Designing a minibinder against a polyketide cyclase from Actinomycetes

Target, polyketide cyclase: MPRVFVFHHRWMLAQSPQEVIRVLADVEGYPRWWPQVRSVERLDATSGRARIRSLIPLTLHVVLAPEVEDREGGVLQVGLSGDLVGWARWTVRPHEGGAVAVFEQQARVAPRLERAATLASVVLRANHAWMMRQGCRGLARELTRRR

Starting minibinder: DKAEVEFEYKLEDGNPEEVLKFIFEFMRRGRDFEDQFEGFKVLMEEFSKAGLFDEKVYEVFEELIEEFEERFGGHHDEDIEELEELLRRLFRRR

Predicted starting complex, target first:
Amino acid sequence: MPRVFVFHHRWMLAQSPQEVIRVLADVEGYPRWWPQVRSVERLDATSGRARIRSLIPLTLHVVLAPEVEDREGGVLQVGLSGDLVGWARWTVRPHEGGAVAVFEQQARVAPRLERAATLASVVLRANHAWMMRQGCRGLARELTRRR
Amino acid sequence: DKAEVEFEYKLEDGNPEEVLKFIFEFMRRGRDFEDQFEGFKVLMEEFSKAGLFDEKVYEVFEELIEEFEERFGGHHDEDIEELEELLRRLFRRR
């Protein structure tokens, strides 16, 4: 059976929602602060290809296509294709003097891993969890940089 | 690349001990303490959730944490102790 992974994370940031959304909306800048996002290469006026390498020795190539860009409402959503097929969404809201960035994702993984047993699913979940923990710390550091 | 092909074969083979050893060999090349520390935590937690935490997997994690301590002990003793406590707790609850 095809497996759909569903993820939900909350990142607590000390900076304003506007500062957070500005950084999250700059997808080409992700490799600066999110180490597992190795590169983002523009494909056309709106879409890009991300190379992702996280905990496991596999590089994922994912095309990101904008679906929602509502900076005032605090919502950014992209469609995913390539080694991940689905979507990912940030929702950024005020929270206790700073912001919370809520990450949501639904995706299938590359077919080469779909036939994998329970072990592969566990490894891919760990891979995602590690990436999200490092991303949260990276974003917090990026938001504290002067510029 | 070659490491990706090897990893895919090990994953298809389905041996949790060998997969863990391969991941940590990959992880320790060029990664700092924080990356490896988080790697331990997420892998132990996910193996526990999936019911893959048998005695052999426990022994592999224990060995890997000892090697980690040899590389980073002294400056990170509290964090390494946290990993050891997490390992014991997850194995006890399996």
């Amino acid at each position: 059976m095809p497996r759909v992974f569903v993820f939900h994370h909350r990142w607590m940031l000390a900076q304003s929602p506007q500062e957070v959304i500005r950084v999250l909306a700059d997808v080409e800048g992700y490799p600066r602060w999110w180490p597992q996002v190795r590169s983002v290469e523009r494909l056309d006026a709106t879409s890009g290809r991300a190379r992702i390498r996280s905990l496991i020795p596999l590089t994922l190539h994912v095309v990101l296509a904008p679906e929602v860009e509502d900076r005032e409402g605090g919502v950014l959503q992209v469609g995913l294709s390539g080694d991940l097929v689905g979507w990912a969404r940030w929702t950024v809201r005020p929270h206790e003097g700073g912001a919370v960035a809520v990450f949501e994702q639904q995706a299938r993984v590359a077919p080469r891993l779909e036939r994998a047993a329970t072990l592969a699913s566990v490894v891919l979940r760990a891979n995602h969890a590690w990436m999200m923990r490092q991303g949260c710390r990276g974003l917090a550091r990026e938001l504290t940089r002067r510029r | 690349d070659k490491a990706e092909v090897e990893f895919e074969y090990k994953l298809e083979d389905g041996n949790p001990e060998e997969v863990l050893k391969f991941i940590f060999e990959f992880m320790r090349r060029g990664r700092d303490f924080e990356d490896q520390f988080e790697g331990f935590k997420v892998l132990m937690e996910e193996f526990s959730k999936a019911g893959l935490f048998d005695e052999k997997v426990y022994e592999v994690f224990e060995e890997l944490i000892e090697e980690f301590e040899e590389r980073f002990g002294g400056h990170h003793d509290e964090d390494i102790e946290e990993l050891e406590e997490l390992l014991r707790r997850l194995f006890r609850r399996r």

All structures and binding outcomes here are computed predictions, and none has been measured.

1. The first candidate applies D1Y/G14I/E38F to the starting design, our initial reference. Binder loop residues Asp1 and Gly14 respectively form a salt bridge with target Arg53 and graze target Leu119, while Glu38 in helix 3 pairs with target Arg133. Together the mutations are expected to reduce affinity sharply. No reliable bound arrangement emerges. Removing two acids that face arginines is a plausible cause, but the three effects cannot be separated.

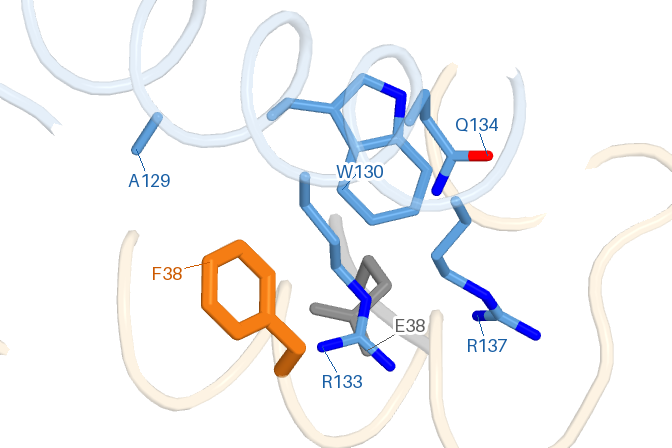
E38F near target Trp130, Arg133 and Arg137, with the old side chain in gray, the new one in orange and target residues in blue. The close-ups each come from a single predicted structure, whose polar contacts are dashed; the text goes by what most predictions agree on, which may be fewer bonds.

2. E8N replaces a glutamate in the binder's helix 1 that rests against target Leu58 and forms a salt bridge with Arg112. This is expected to reduce affinity. Asn8 finds no lasting partner, and binder Glu4 loses its salt bridge to target Arg53 and a hydrogen bond to Thr59. A shorter, neutral side chain probably lacks the reach and charge to hold Arg112.

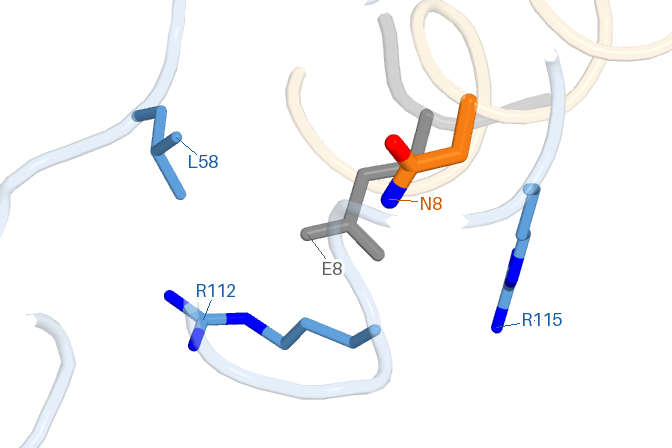
E8N with target Leu58, Arg112 and Arg115.

3. F7Y adds a hydroxyl to a helix 1 ring that sits among target Ile56, Pro57, Leu58 and Val123. A large reduction in affinity is expected. Of those partners, Tyr7 keeps only Ile56. The likely problem is that this nonpolar patch offers the hydroxyl little room and no good hydrogen bond to repay the loss of water.

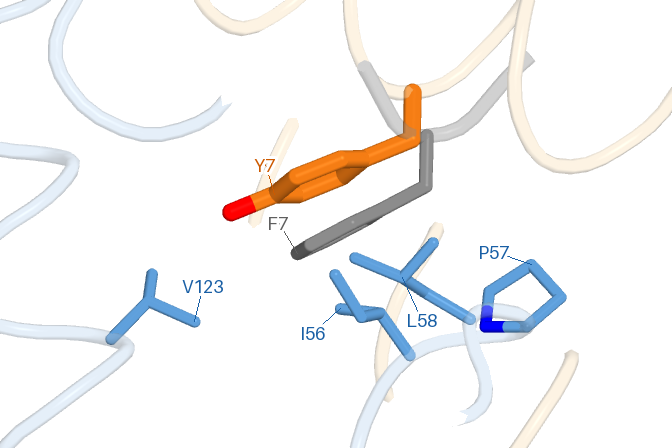
F7Y among target Ile56, Pro57, Leu58 and Val123.

4. E8R reverses the charge of the helix 1 glutamate that contacts target Leu58 and Arg112. The mutation is expected to reduce affinity. Binder Arg8 now places a positive charge near Arg112, and binder Glu4 loses the same interactions as with E8N. Since neutral and positive replacements both fall behind, losing the acid may matter more than the added repulsion.

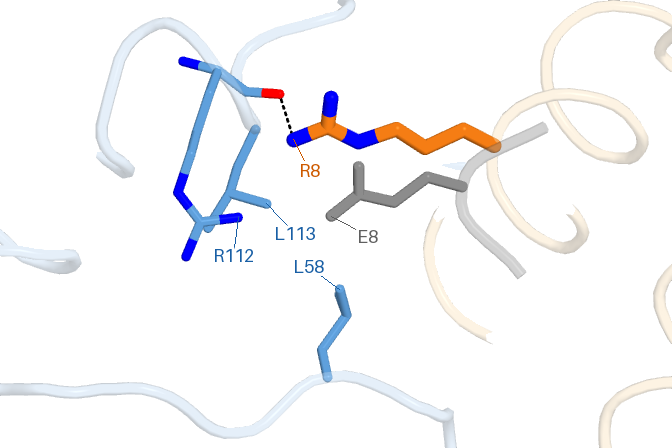
E8R beside target Leu58, Arg112 and Leu113.

5. F22V shrinks a helix 2 side chain that lies against target Pro57. This candidate is expected to enhance affinity and becomes the reference. Val22 only brushes Pro57. Binder Arg31 no longer sits near the like-charged target Arg38, although binder Leu11 and Glu34 lose contacts with target Leu119 and Arg137, respectively. Less bulk may let the binder settle more comfortably, but the contacts do not clearly explain the gain.

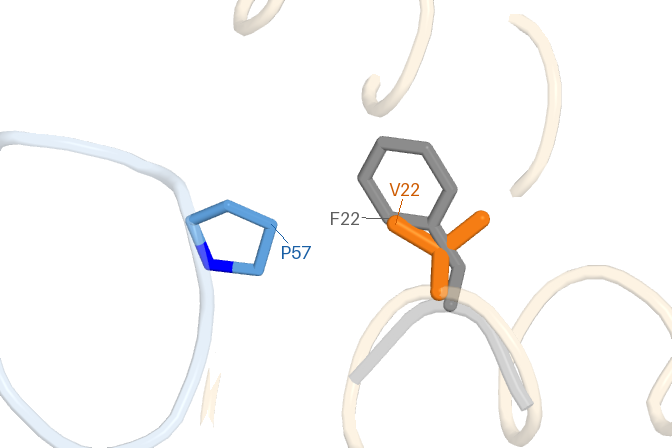
F22V next to target Pro57.

6. With Val22 carried forward, L43R changes a helix 3 leucine that touches target Leu55 and Ala126. Affinity is expected to fall steeply. The binder can no longer be placed with confidence, probably because a long, charged side chain is hard to accommodate between nonpolar surfaces.

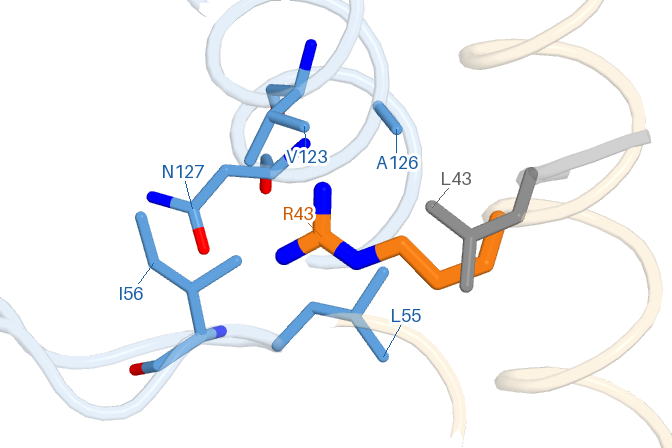
L43R overlaid on the reference pose, near target Leu55, Ile56, Val123 and Ala126.

7. V22D/I23Y/F47L alters three hydrophobic binder residues. In helix 2, Val22 grazes target Pro57 and Ile23 meets target Ile56 and Val123; in helix 3, Phe47 covers target Leu119 and Val122. The combination is expected to reduce affinity greatly. There is no dependable pose to inspect. Adding polar groups and shrinking a ring could disturb either the interface or the binder's own core.

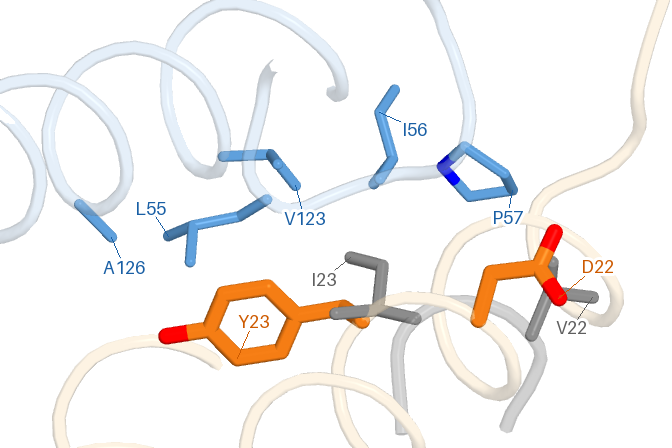
I23Y and V22D with target Ile56, Pro57 and Val123.

8. E12A/F26Y/V42L makes one mutation in each helix. Glu12 pairs with target Arg115, Phe26 lies along target Arg53, Leu55, Ile56 and Pro57, and Val42 touches target Ala126 and Arg133. The set is expected to enhance affinity, so all three join Val22 in the reference. Tyr26 keeps the ring's contacts and adds a hydrogen bond to Arg53, Leu42 settles against target Ala129 and Trp130, and Ala12 hardly reaches the target. Binder Leu11 also regains target Leu119. The hydrogen bond and revised packing plausibly outweigh the lost salt bridge, though no single mutation can take the credit.

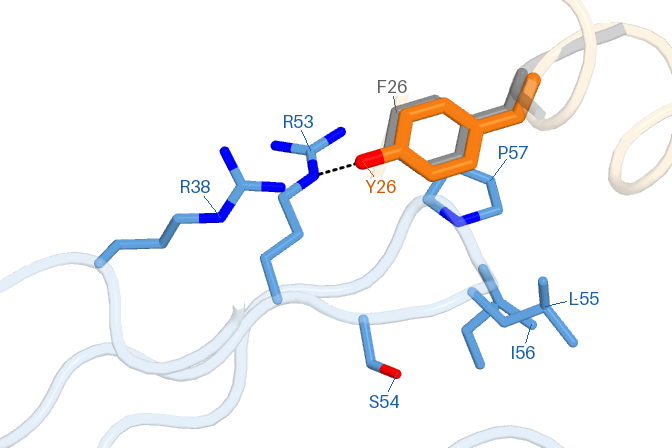
F26Y alongside target Arg53, Leu55, Ile56 and Pro57.

9. P16Y replaces a helix 2 proline that only skims target Leu119. Affinity is expected to stay about the same, and the reference keeps Pro16. Tyr16 makes fuller contact with Leu119 while binder Leu52 loses it, so one contact may simply be traded for another.

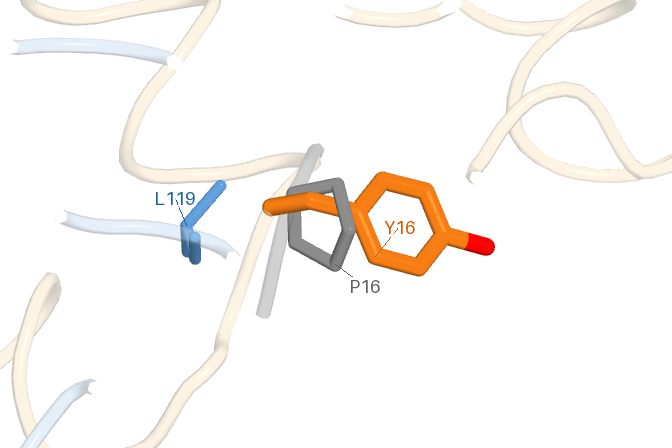
P16Y beside target Leu119.

10. D1F changes the binder's first residue, which in the current reference makes only glancing contact with target Arg53. It is expected to reduce affinity strongly. Phe1 has no stable partner, and binder Glu4 and Glu8 lose packing against target Thr59 and Arg112, respectively. An acid may suit this positive neighborhood better than an exposed ring, but the contacts hardly account for so large an effect.

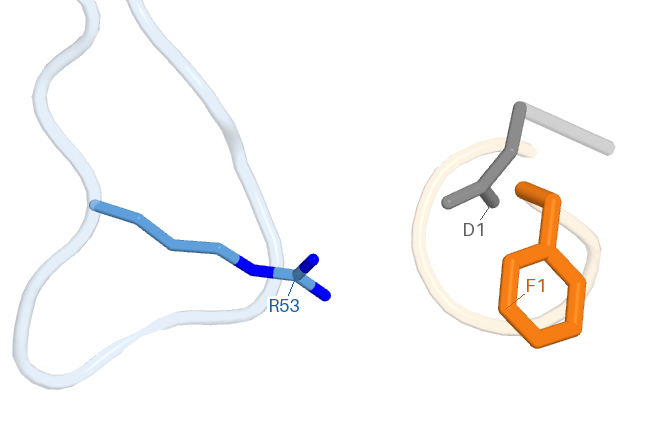
D1F near target Arg53.

11. I23L swaps in an isomer at the helix 2 position that touches target Ile56 and Val123. The expected result is a large loss of affinity. Leu23 retains Ile56 but loses Val123, which binder Phe7 now contacts, and binder Glu8 packs less closely against target Arg112. Since both side chains are similarly hydrophobic, the position of the branch probably matters to the fit.

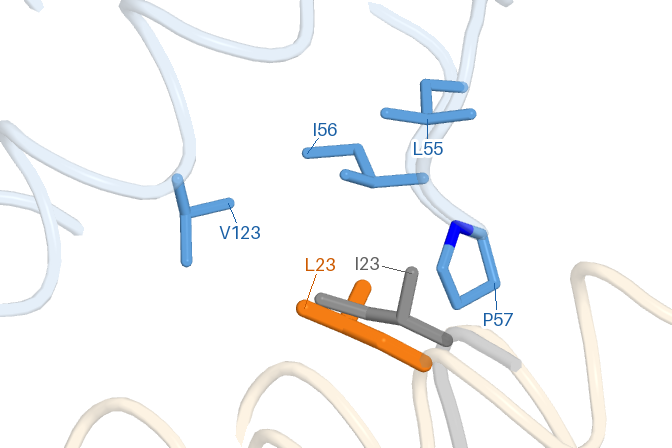
I23L with target Leu55, Ile56, Pro57 and Val123.

12. In P16A/L42A/L52M, the outgoing residues are Pro16 in helix 2, at the edge of target Leu119; Leu42 in helix 3, against target Ala129 and Trp130; and Leu52 in a loop, over target Thr118, Leu119 and Val122. This candidate is expected to reduce affinity sharply. Ala16 and Met52 preserve the earlier contacts, whereas Ala42 touches only target Ala126. Binder Glu38 and Leu43 also lose target Trp130 and Leu55, respectively. Lost bulk at position 42 is the leading suspect, though it is not tested alone.

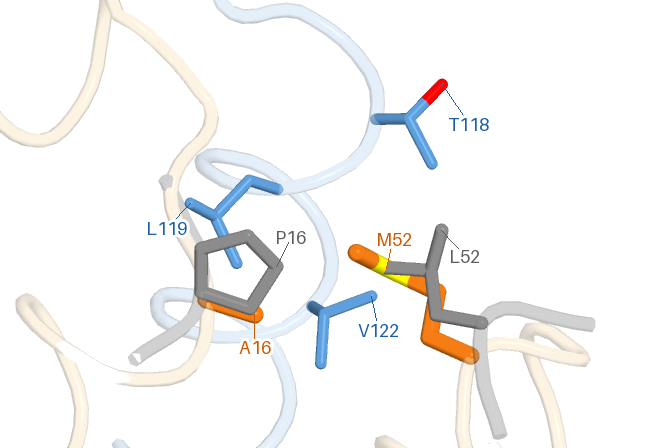
L52M and P16A around target Thr118, Leu119 and Val122.

13. E46I puts a branched hydrophobic residue in helix 3, where glutamate lies against target Arg125 and Ala126. Reduced affinity is expected. Ile46 keeps Ala126 but exchanges Arg125 for target Val122, and binder Leu43 loses its own contact with Ala126. A long, polar side chain may be the better neighbor for the arginine, even without a salt bridge.

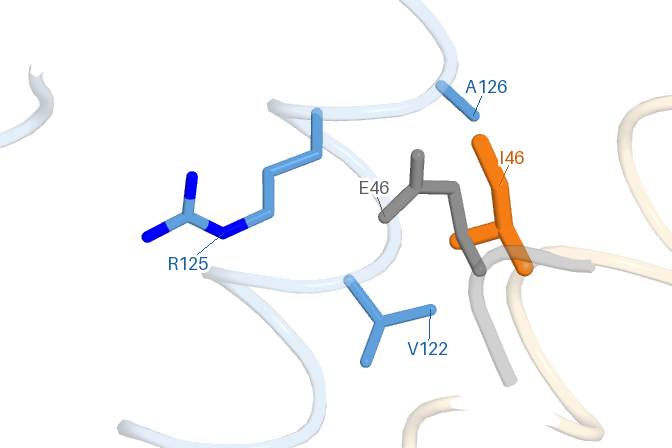
E46I facing target Val122, Arg125 and Ala126.

14. F7L/D35A/L42A trims three binder side chains. Phe7 in helix 1 contacts target Ile56, Pro57 and Leu58, while Asp35 and Leu42 in helix 3 both touch target Trp130, with Leu42 also reaching Ala129. The mutations are expected to reduce affinity by a wide margin. Leu7 holds only Ile56, and binder Glu4 loses its salt bridge and hydrogen bonds. Ala35 makes a backbone hydrogen bond to Trp130, and Ala42 touches target Ala126, Ala129 and Trp130. The damage appears concentrated around helix 1, though any of the three could contribute.

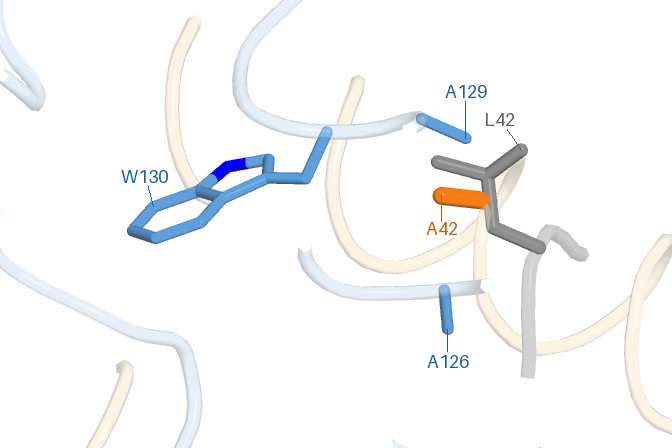
L42A with target Ala126, Ala129 and Trp130.

15. L11K introduces lysine in helix 1, where leucine nestles against target Leu119, Ala120 and Val123. This is expected to reduce affinity severely. The prediction yields no trustworthy complex, which fits the cost of burying a charge on a nonpolar helix face with no acid to pair with.

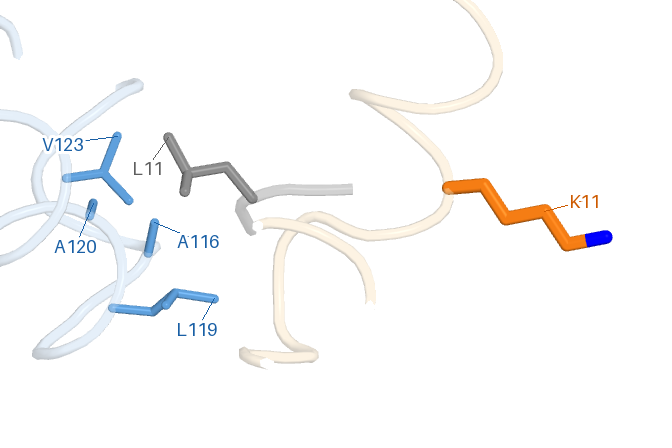
L11K overlaid on the reference pose, with target Ala116, Leu119, Ala120 and Val123.

16. E4A/E38Q/L42F removes two acids and enlarges a leucine. Glu4 in helix 1 forms a salt bridge with target Arg53 and hydrogen bonds with the backbone and side chain of Thr59. In helix 3, Glu38 touches target Trp130 and pairs with Arg133 and Arg137, while Leu42 meets target Ala129 and Trp130. The candidate is expected to reduce affinity. Ala4 merely grazes target Pro57, and Gln38 touches Trp130 and Arg133 without salt bridges. Phe42 adds contact with Arg133, as does binder Glu34 through a new salt bridge, perhaps partly offsetting the lost charge pairs.

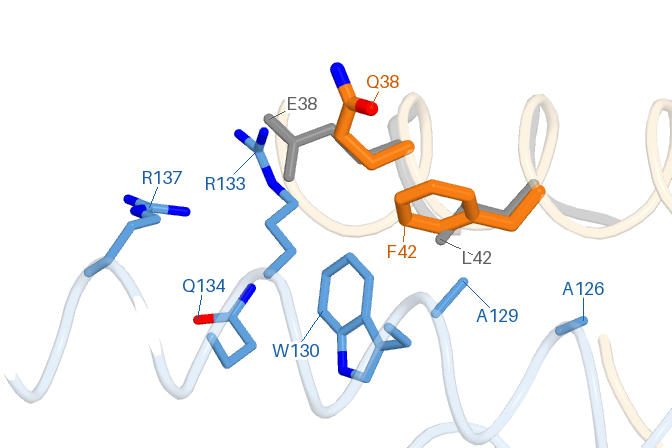
L42F and E38Q near target Ala129, Trp130, Arg133 and Arg137.

17. L42V/E46D/F47L shortens three helix 3 residues: Leu42 at target Ala129 and Trp130, Glu46 at target Arg125 and Ala126, and Phe47 at target Leu119 and Val122. A major drop in affinity is expected. Val42 reaches only Ala126, Asp46 makes marginal contacts, and Leu47 loses Leu119. Each mutation preserves charge or hydrophobicity, so the combined loss of reach is the likely explanation.

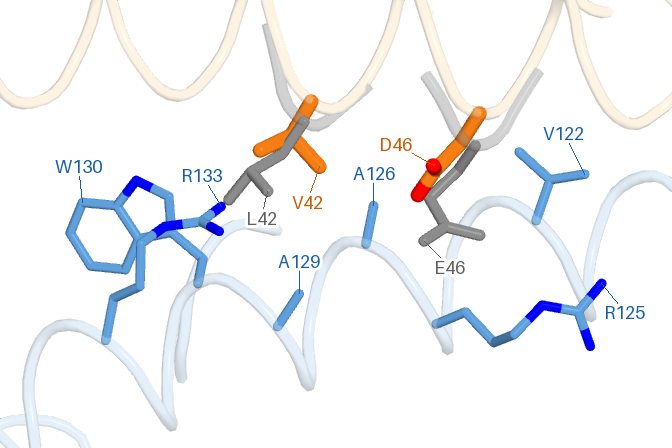
L42V and E46D along target Arg125, Ala126, Ala129 and Trp130.

18. E4A/L43I/E46Q changes Glu4 in helix 1, which engages target Arg53, Leu58 and Thr59, along with two helix 3 residues: Leu43 at target Leu55 and Ala126, and Glu46 at target Arg125 and Ala126. Together they are expected to reduce affinity greatly. Ala4 loses the polar network, Ile43 keeps only Leu55, and Gln46 retains both partners. The first two mutations look more responsible, but neither is isolated.

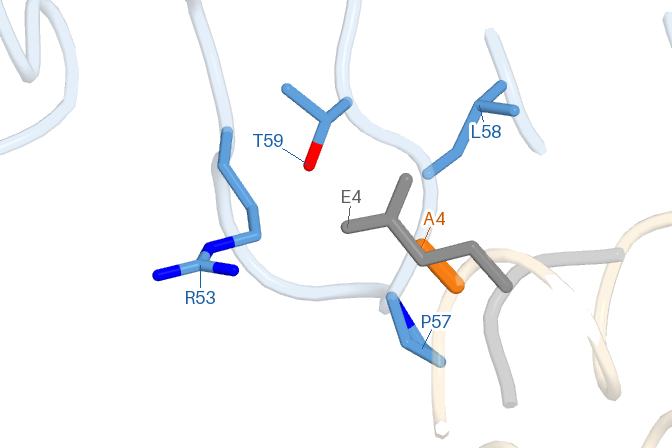
E4A beside target Arg53, Pro57, Leu58 and Thr59.

The best design overall is candidate 8, which carries E12A/F22V/F26Y/V42L relative to the start. Its interface is predicted with confidence, and it is expected to bind more tightly than the starting design.

Final sequence: DKAEVEFEYKLADGNPEEVLKVIFEYMRRGRDFEDQFEGFKLLMEEFSKAGLFDEKVYEVFEELIEEFEERFGGHHDEDIEELEELLRRLFRRR

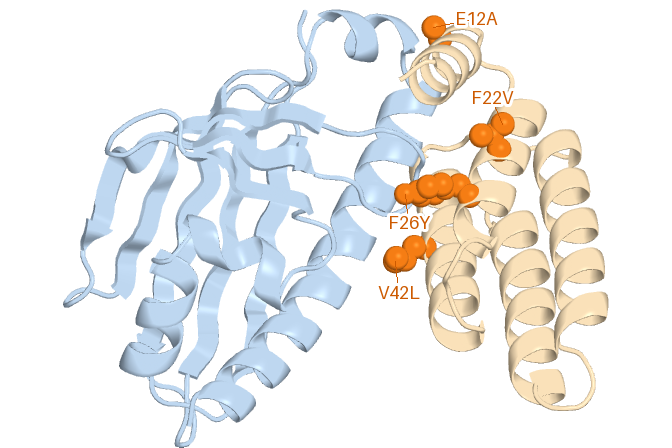
The whole final complex, with the target in pale blue, the binder in pale orange and side chains that differ from the start as orange spheres.

The predictions favor a closely fitted hydrophobic center covering the target's Leu55 to Leu58 loop and its helix face from Leu119 to Trp130. On the binder, this means phenylalanine at position 7, leucine at 11 and 43, and isoleucine at 23, each supported by a single mutation. Leu42 and Phe47 also appear well sized, although that evidence comes from combined mutations. Position 22 does better with valine than with phenylalanine, and position 26 accommodates a tyrosine whose hydroxyl can reach target Arg53.

Around that center, the predictions favor acids facing the target's arginines: binder Glu4 at Arg53 and Thr59, binder Glu8 at Arg112, and binder Glu38 at Arg133 and Arg137. Of these, the evidence is most direct for Glu8. The binder's Asp1 and Glu46 are also preferred over the hydrophobic replacements tried. The changes to avoid are charges in the nonpolar center, a hydroxyl at position 7, removal of these acids and shortening several helix 3 side chains at once. Shape deserves as much care as chemistry, since even exchanging isoleucine for leucine at position 23 carries a large predicted cost in affinity.